The surface this nanobody covers on BEN domain-containing protein 5-like, from Clupeocephala, is mostly helical, with a short strand near the start of the chain at one side. It mixes charged side chains with hydrophobic ones. All structures and binding effects here are computed, and none has been measured.

Target sequence: MEKKDGKIHIGTDIWLREEVWRKIDSTTKDSLFVKELAVAIWGTAELMGRSVSGKDCPSKTTEAKPPLTPCKLGTVKECFRGWLIKQNMEKTEREKREKLSGYLISQKIQDLLKKGKKQLK

Starting nanobody: QVQLQESGGGLVQPGGSLRLSCAASGLTFSFREVSWYRQAPGKERELVATTLSIMNVTQYADSVKGRFTISRDNAKNTVSLQMNSLKPEDTAVYYCNLRRYYGDGYYDYWGQGTQVTVSS

Computed backbone of the complex, before any changes:
């Protein structure tokens, strides 16, 4: 991996502090990998203002949130695939888990929104 | 416009070696999943080798492990497949693939292919 000034390049224009990447890369759970990588790439504030696809429930009156940046979302998926490949799991199971990255990010966004509401009180 | 061009194919005797190369224009191989696939007549296209530089991960089909080596040269924007100890069953058209993850999905880009023939 390319390194510069204590940072690691993980794709496109995305550079993370080496210690942040090492913590994320050393996780053992899919959810922790994806959620912590999303926070590292976008930050909590930006995640709370977006949705994964940019589509909301059509029966609601609330305005749809803008989607996650497509290039950055692509980077998360690519990193997650590589991390899963390193774990020597069966191909069919690996591919099934790869498809859950959007769901996991959506869960993180909802968790952050719930924490924000509690802290304001 | 993304274009991939394979080269290095040819006729070789069993036990011989060939080195395939894939050059890209319009998109860099850096930080991308790049793979070699092959397709023999009457068979489905199958994965041979994959490299993901972002995670320093390589994968090989069981049938080629220990004989084939995938490598990349980001400065030249090329990916290569070194094929040693070639067997008649390695005879196929070999394709370079670049997978670009974008949004909730991905795009696959393919080269035209290069013929590898292993025979006496």
């Amino acid at each position: 991996m390319e390194k510069k000034d204590g940072k690691i390049h993980i794709g496109t224009d995305i550079w993370l502090r080496e210690e942040v990447w090492r913590k994320i890369d050393s996780t053992t759970k899919d959810s922790l990998f994806v959620k912590e990588l999303a926070v590292a790439i976008w930050g909590t504030a930006e995640l709370m203002g977006r949705s994964v696809s940019g589509k909301d429930c059509p029966s609601k009156t609330t305005e749809a949130k803008p989607p996650l940046t497509p290039c950055k979302l692509g980077t998360v998926k690519e990193c997650f695939r590589g991390w899963l490949i390193k774990q020597n799991m069966e191909k069919t199971e690996r591919e099934k888990r790869e498809k859950l990255s959007g769901y996991l990010i959506s869960q993180k966004i909802q968790d952050l929104l719930k924490k924000g509401k509690k802290q304001l009180k | 416009q993304v274009q991939l061009q394979e080269s290095g194919g040819g006729l070789v005797q069993p036990g011989g070696s060939l080195r395939l190369s894939c050059a890209a224009s319009g998109l860099t191989f850096s930080f991308r999943e790049v793979s070699w696939y092959r397709q023999a007549p009457g068979k489905e296209r199958e994965l041979v080798a994959t490299t993901l530089s972002i995670m320093n991960v390589t994968q090989y089909a069981d049938s080629v492990k220990g004989r084939f080596t995938i490598s990349r040269d980001n400065a030249k924007n090329t990916v290569s497949l070194q094929m040693n100890s070639l067997k008649p069953e390695d005879t196929a058209v070999y394709y370079c693939n670049l997978r670009r993850y974008y949004g909730d999905g991905y795009y696959d880009y393919w080269g035209q292919g290069t013929q590898v023939t292993v025979s006496s």

Numbering is sequential along each chain and follows no antibody scheme. At the start, the binder's CDR1 touches the target strand at H9 and G11 and the helix at E78 and R81. CDR2 lies against target I10, W21 and residues from C79 to K86, while CDR3 reaches from target P70 to R81. Each step mutates the incumbent, the best binder so far.

## Step 1: CDR1

What is the expected outcome of F31->G? Binding is likely comparable to the incumbent's. The phenylalanine rests on target H9 and G11, whereas glycine only grazes G11 and E78. The salt bridge from binder D104 to target K77 also disappears, so neither it nor the ring seems essential. The starting design stays.

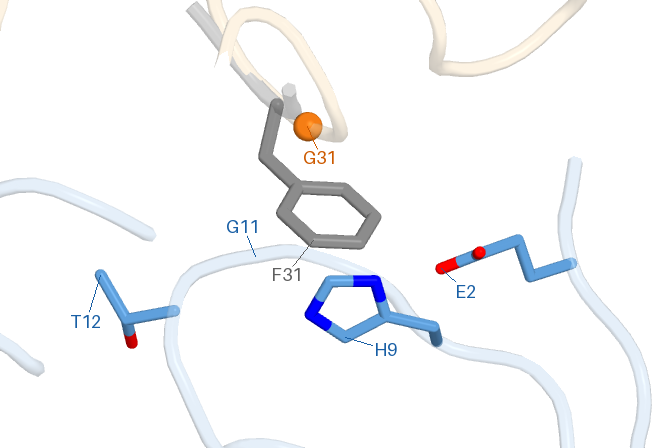
F31->G near target H9 and G11, with the old side chain gray, the new residue orange and target residues blue. Here and below, any dashes link polar atoms that lie close in one sampled model; only those that persist from model to model count as bonds in the text.

## Step 2: CDR3

Is Y101->R a neutral change? No, it is predicted to be highly detrimental. The tyrosine lies across target G74, E78 and R81 and hydrogen-bonds to R81. With arginine, the binder finds no reliable placement and is dropped. Losing the ring may be the cause, perhaps compounded by a positive charge beside target R81.

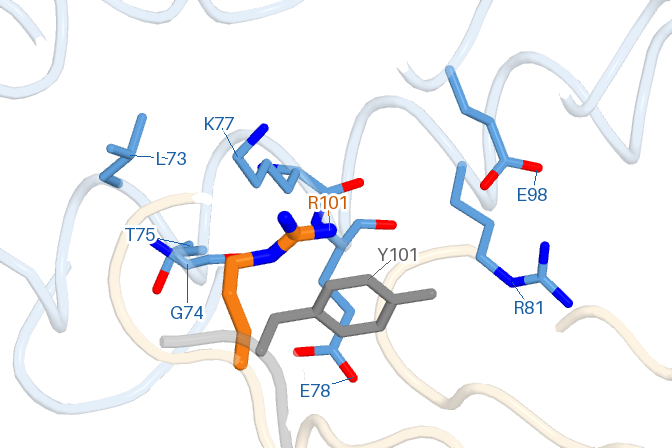
Y101->R, laid onto the earlier design's pose, near target G74, E78 and R81.

## Step 3: CDR2 and CDR3

Would N56->Q/G103->F/G105->W hurt binding? Yes, it is predicted to hurt badly, and the incumbent stays. Binder N56 only brushes target M1 and G105 has no lasting contact, but G103 forms a backbone-to-backbone hydrogen bond with target P70. The variant has no dependable pose. Large rings replacing glycines could crowd or reshape CDR3, though no single mutation can be blamed.

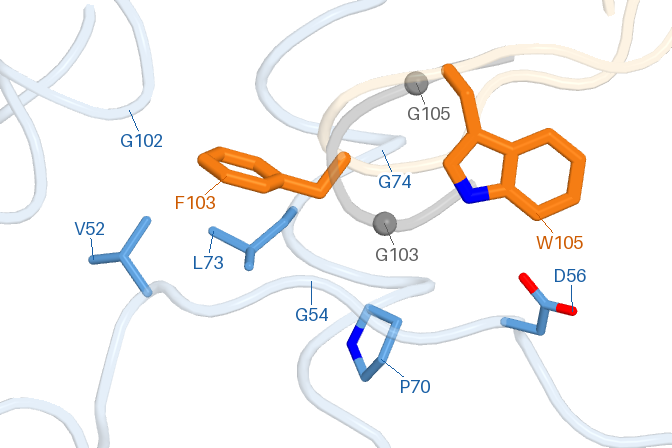
G103->F/G105->W near target P70, L73 and G74.

## Step 4: Across the loops

Does the F31->Y/L52->N/Y101->E variant bind less well than the incumbent? Yes, less well by prediction, so it is set aside. It adds a hydroxyl at the target strand, makes a residue skimming target G82 and I85 polar, and swaps the Y101 ring for an acid near target E78. No clear pose emerges. Losing the tyrosine is a plausible cause, but the effects cannot be separated.

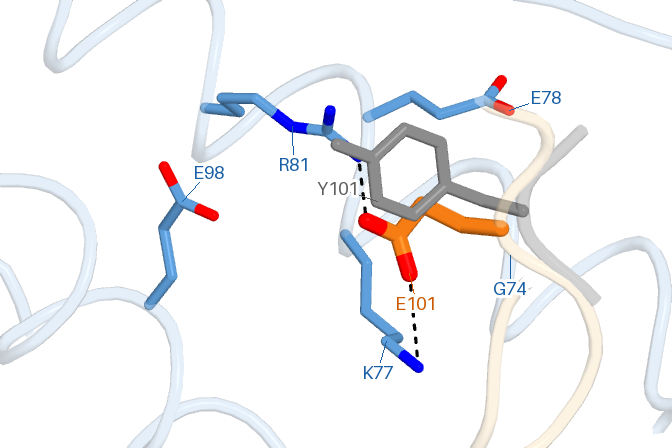
Y101->E near target K77, E78 and R81.

## Step 5: CDR3

How is G103->I expected to fare? Binding is likely much impaired, and the glycine stays. No trustworthy pose remains to show the backbone bond to target P70. Glycine needs little room and allows backbone angles that a branched residue resists, and either property could matter here.

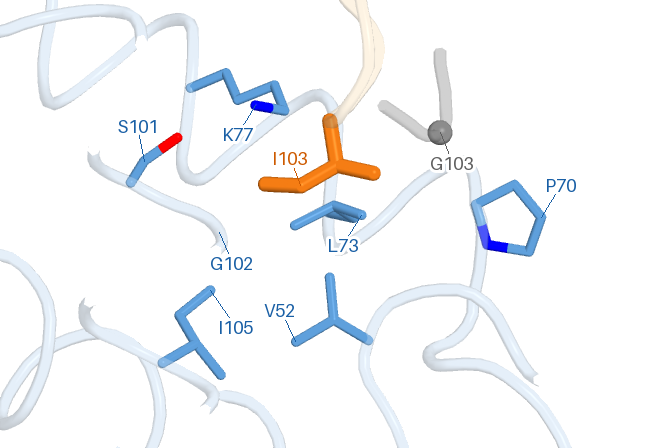
G103->I, laid onto the earlier design's pose, near target P70, L73 and K77.

## Step 6: CDR1

Is E33->K neutral for binding? No, the prediction is a large loss, and the mutation is discarded. The glutamate forms a salt bridge with target R81, and its backbone hydrogen-bonds to target E78. The lysine variant cannot be placed with confidence, probably because attraction to R81 becomes repulsion.

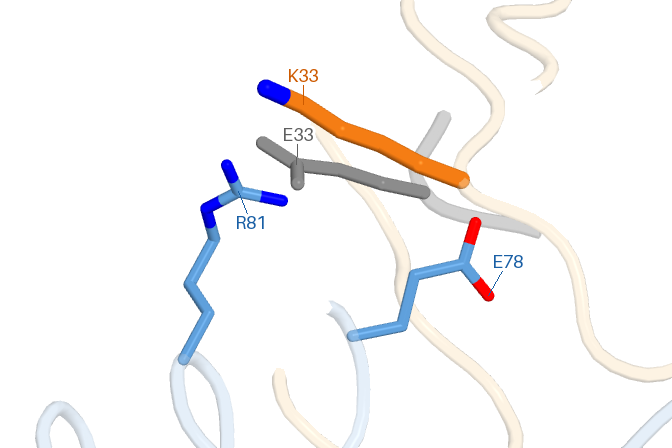
E33->K beside target E78 and R81.

## Step 7: CDR2

Would M55->F weaken the binder's hold? No, it is predicted to help, and this variant becomes the incumbent. Methionine touches target W21, C79, G82 and W83. Phenylalanine gives up C79, keeps the others and reaches target D25, F33 and K86, while binder I54 gains target M1 and W21. A broad, rigid ring seems to suit this aromatic pocket.

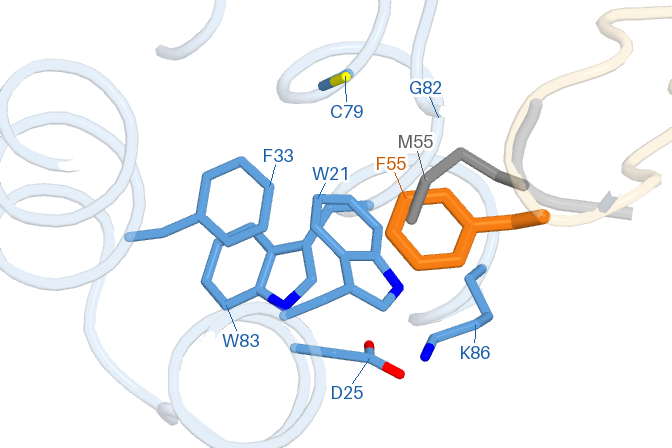
M55->F among target W21, D25, F33, W83 and K86.

## Step 8: CDR3

Does the D104->S variant bind less well? No, it is expected to bind about as well, and the incumbent is unchanged. Serine gives up the salt bridge to target K77 and only brushes K77 and L73. Binder E33 also loses its backbone bond to target E78. Surface salt bridges compete with water and often contribute little, which may apply here.

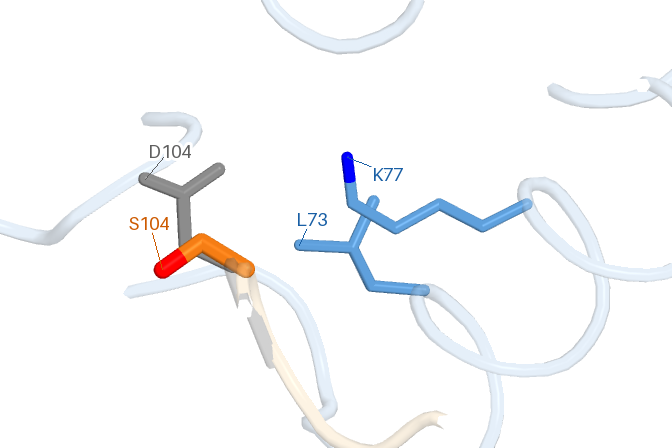
D104->S near target L73 and K77.

## Step 9: CDR3

What should R100->Y do to binding? Likely very little, and it is not kept. The arginine has no steady partner, and tyrosine merely grazes target C71, so this position seems peripheral. Binder F31 picks up target I10 without evident benefit.

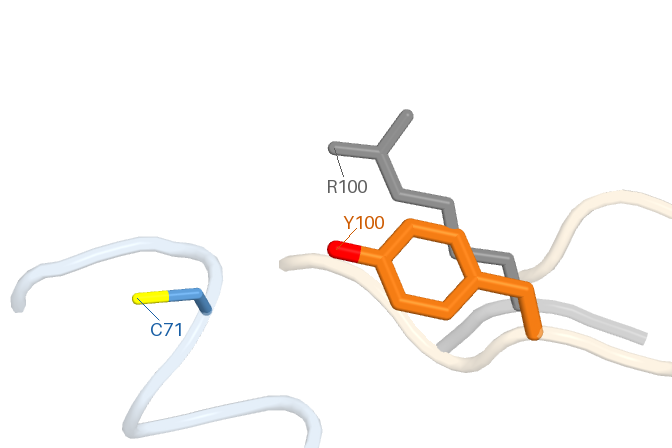
R100->Y near target C71.

## Step 10: CDR2 and CDR3

Is L52->Q/I54->L/G103->I a neutral change? No, it is predicted to be detrimental, so the incumbent stands. Q52 loses the leucine's contact with target I85, and L54 keeps target I10 but lets go of M1, W21 and C79. I103 trades the P70 bond for a backbone bond to target K77 and packing on L73, S101 and G102. Binder Y102 leaves target P70 and C71. New contacts, including one from binder S53 to target M1, apparently fail to offset these losses.

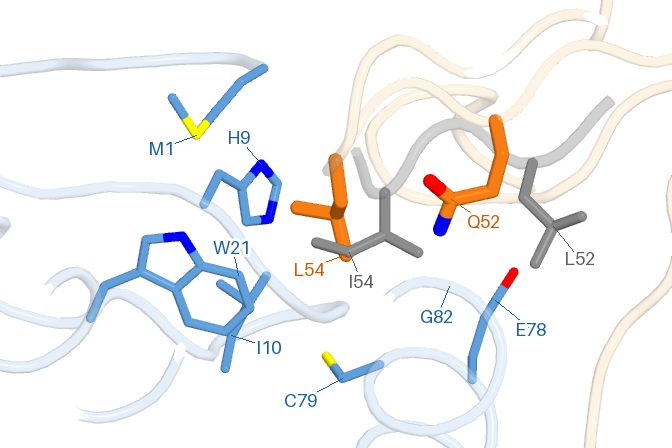
L52->Q/I54->L near target I10, W21, C79 and G82.

## Step 11: CDR1 and CDR3

Would F31->E/R100->Y/Y106->L hurt binding? No, it likely has no real effect, and it is not adopted. E31 replaces packing on the strand with a hydrogen bond to the backbone of target T12. Y100 and L106, at positions previously out of steady contact, skim target E78 and R81 respectively. The pose shifts, bringing binder framework residues Y37 and L47 onto target K91 while I54 loses target M1 and W21. Gains and losses may cancel.

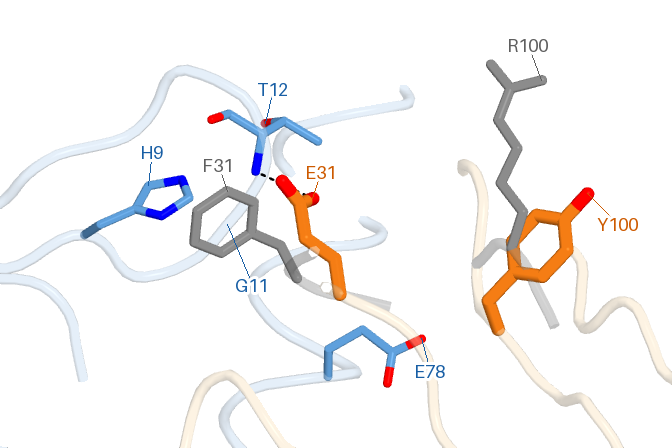
F31->E/R100->Y near target H9, T12 and E78.

## Step 12: CDR1 and CDR2

Does F31->L/I54->V/F55->G bind less well than the incumbent? No, about as well in the prediction, and the incumbent remains. L31 leaves the strand, and G55 vacates the aromatic pocket. V54 keeps the isoleucine's partners and adds target E78, while binder V57 gains target G82. The contacts do not really explain why losing the F55 ring costs so little.

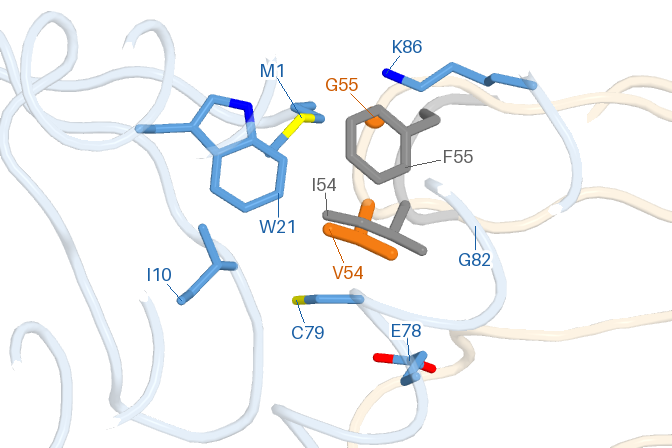
I54->V/F55->G near target I10, W21 and C79.

## Step 13: Across the loops

What is the expected result of F31->R/V57->Y/Y102->W? Binding is likely severely impaired, and the variant is dropped. The original residues sit respectively on the target strand, on target I85 and K86, and on target P70 and C71. With the replacements, no convincing pose is found. Added bulk or charge could be responsible, but the culprit is unknown.

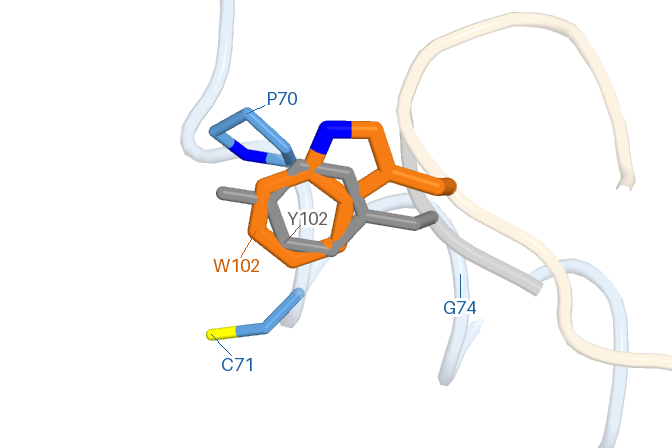
Y102->W beside target P70, C71 and G74.

## Step 14: CDR3

Is G103->T neutral? No, it is predicted to be very damaging, and glycine is retained. Threonine is smaller and more polar than isoleucine, yet the binder again lacks a reliable pose. Both branch next to the backbone, which suggests that the approach to target P70 needs glycine's compactness or flexibility.

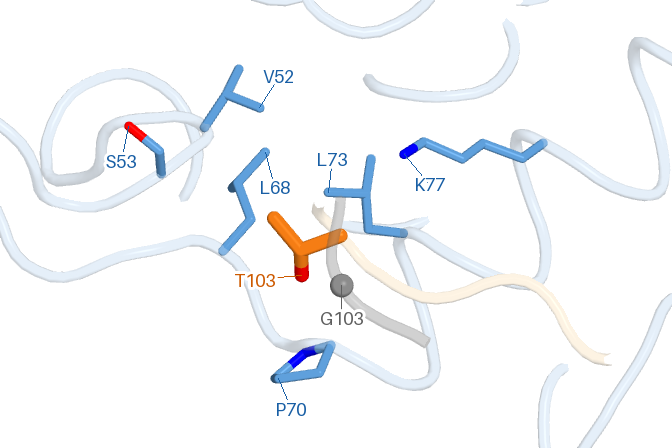
G103->T near target P70, L73 and K77.

## Step 15: CDR1 and CDR2

Would E33->F/T50->I/F55->L hurt binding? No, likely no real effect, and the incumbent stays. Binder F33 loses the salt bridge but keeps the backbone bond to target E78 and packs on E78, R81, G82 and I85. I50 newly brushes target R81, L55 touches only target W21 and C79, and binder Q59 gains hydrogen bonds to target N88 and the I85 backbone. In this combination, packing may stand in for charge pairing at position 33.

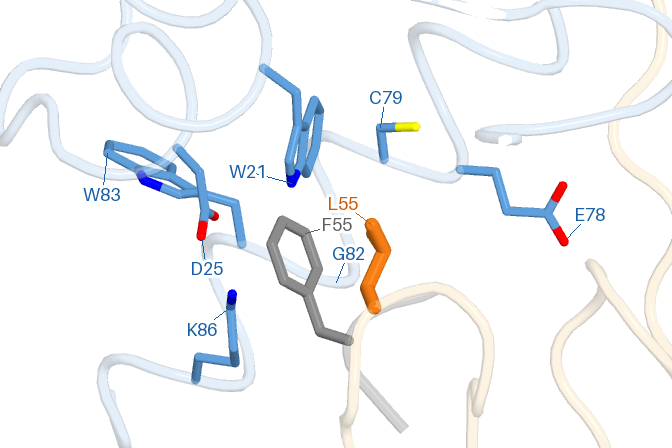
F55->L near target W21, C79 and W83.

## Step 16: CDR2

Does the V57->F variant bind less well? No, it is predicted to bind better and becomes the incumbent. Like valine, the ring lies on target I85 and K86, where it may cover more nonpolar surface. The pose also shifts: binder S30 hydrogen-bonds to target E2, F31 gains I10 and L52 gains G82. Binder E33 loses its bond to target E78, I54 leaves M1 and Q59 leaves I85. Some of the benefit may come from this repositioning.

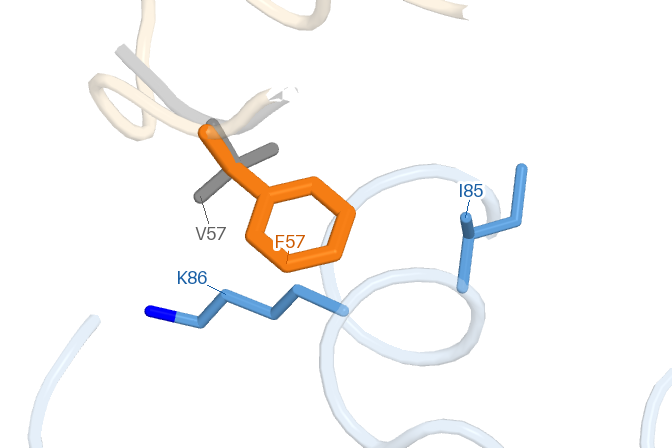
V57->F beside target I85 and K86, with the old binder laid onto the new pose.

## Step 17: CDR2 and CDR3

How should N56->D/D104->S/Y106->L compare with the incumbent? Binding is likely improved, and all three mutations are carried forward. Where asparagine only brushed target M1, D56 packs against it and hydrogen-bonds to its backbone. D104 has no steady partner in the incumbent's pose, and serine just skims target L73 and K77. L106 gives up the tyrosine's packing on target R81 and bond to the K77 backbone.

Meanwhile, binder Y101 gains target R81 and a hydrogen bond to E98, and Y102 gains P70, although S30 loses its bond to E2. The smaller side chains may let CDR3 settle, but the credit belongs to the set.

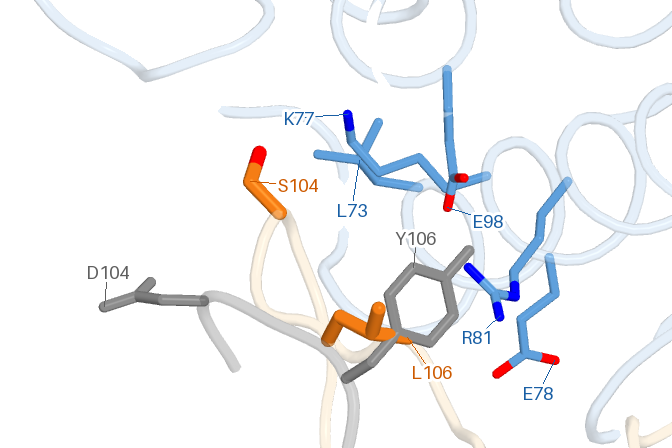
D104->S/Y106->L near target K77, R81 and E98.

## Step 18: CDR2 and CDR3

Is L52->Y/S53->D/Y101->L a neutral change? No, it is predicted to be strongly detrimental and is discarded. In the incumbent, L52 rests on target G82 and I85, S53 hydrogen-bonds to the target M1 backbone, and Y101 spans target G74 to R81 while bonding to E78 and E98. The variant has no credible pose. Leucine lacks both ring and hydroxyl, so the result fits the earlier losses at 101, though the CDR2 mutations may contribute.

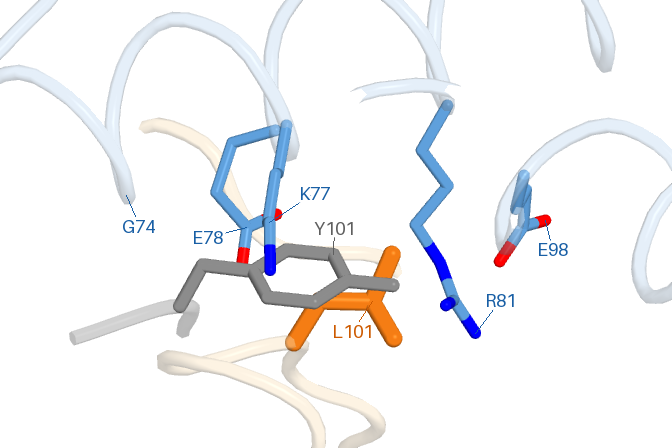
Y101->L near target G74, E78, R81 and E98.

## What the target wants

The best design comes from step 17. It carries M55->F/N56->D/V57->F/D104->S/Y106->L and is predicted to bind far better than the start, with a confidently modelled interface.

Final nanobody: QVQLQESGGGLVQPGGSLRLSCAASGLTFSFREVSWYRQAPGKERELVATTLSIFDFTQYADSVKGRFTISRDNAKNTVSLQMNSLKPEDTAVYYCNLRRYYGSGLYDYWGQGTQVTVSS

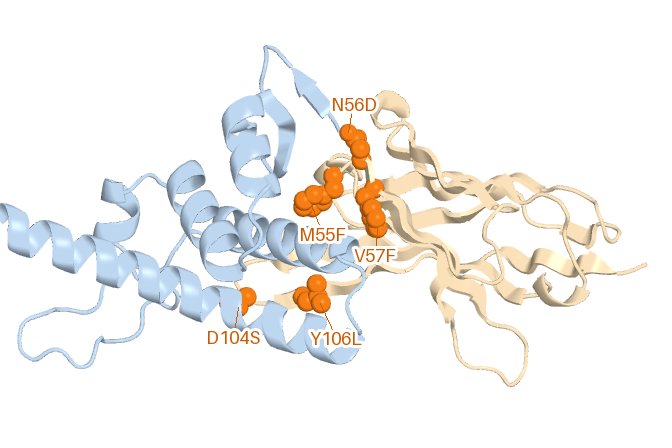
The final complex, with the target pale blue, the binder pale orange and side chains that differ from the start as orange spheres.

The predictions favor a largely hydrophobic CDR2. Phenylalanine at binder position 55 suits the pocket around target W21 and W83, though smaller residues are tolerated in some combinations. Phenylalanine at 57 lies against target K86, and I54 covers target I10, W21 and C79. Binder S53 and D56 hold the backbone of target M1.

In CDR3, they favor tyrosine at 101 along the target helix, Y102 against target P70 and C71, and glycine at 103 for the backbone bond to P70. In CDR1, binder R32 pairs with target E78 and E33 with target R81, although a ring at 33 is tolerated alongside other mutations. Binder positions 31, 100 and 104 appear more forgiving.

The predictions argue against replacing Y101 or G103 and against a positive charge at 33 facing target R81. Mutating L52 also calls for caution, since every such variant fares worse, though none tests that position alone.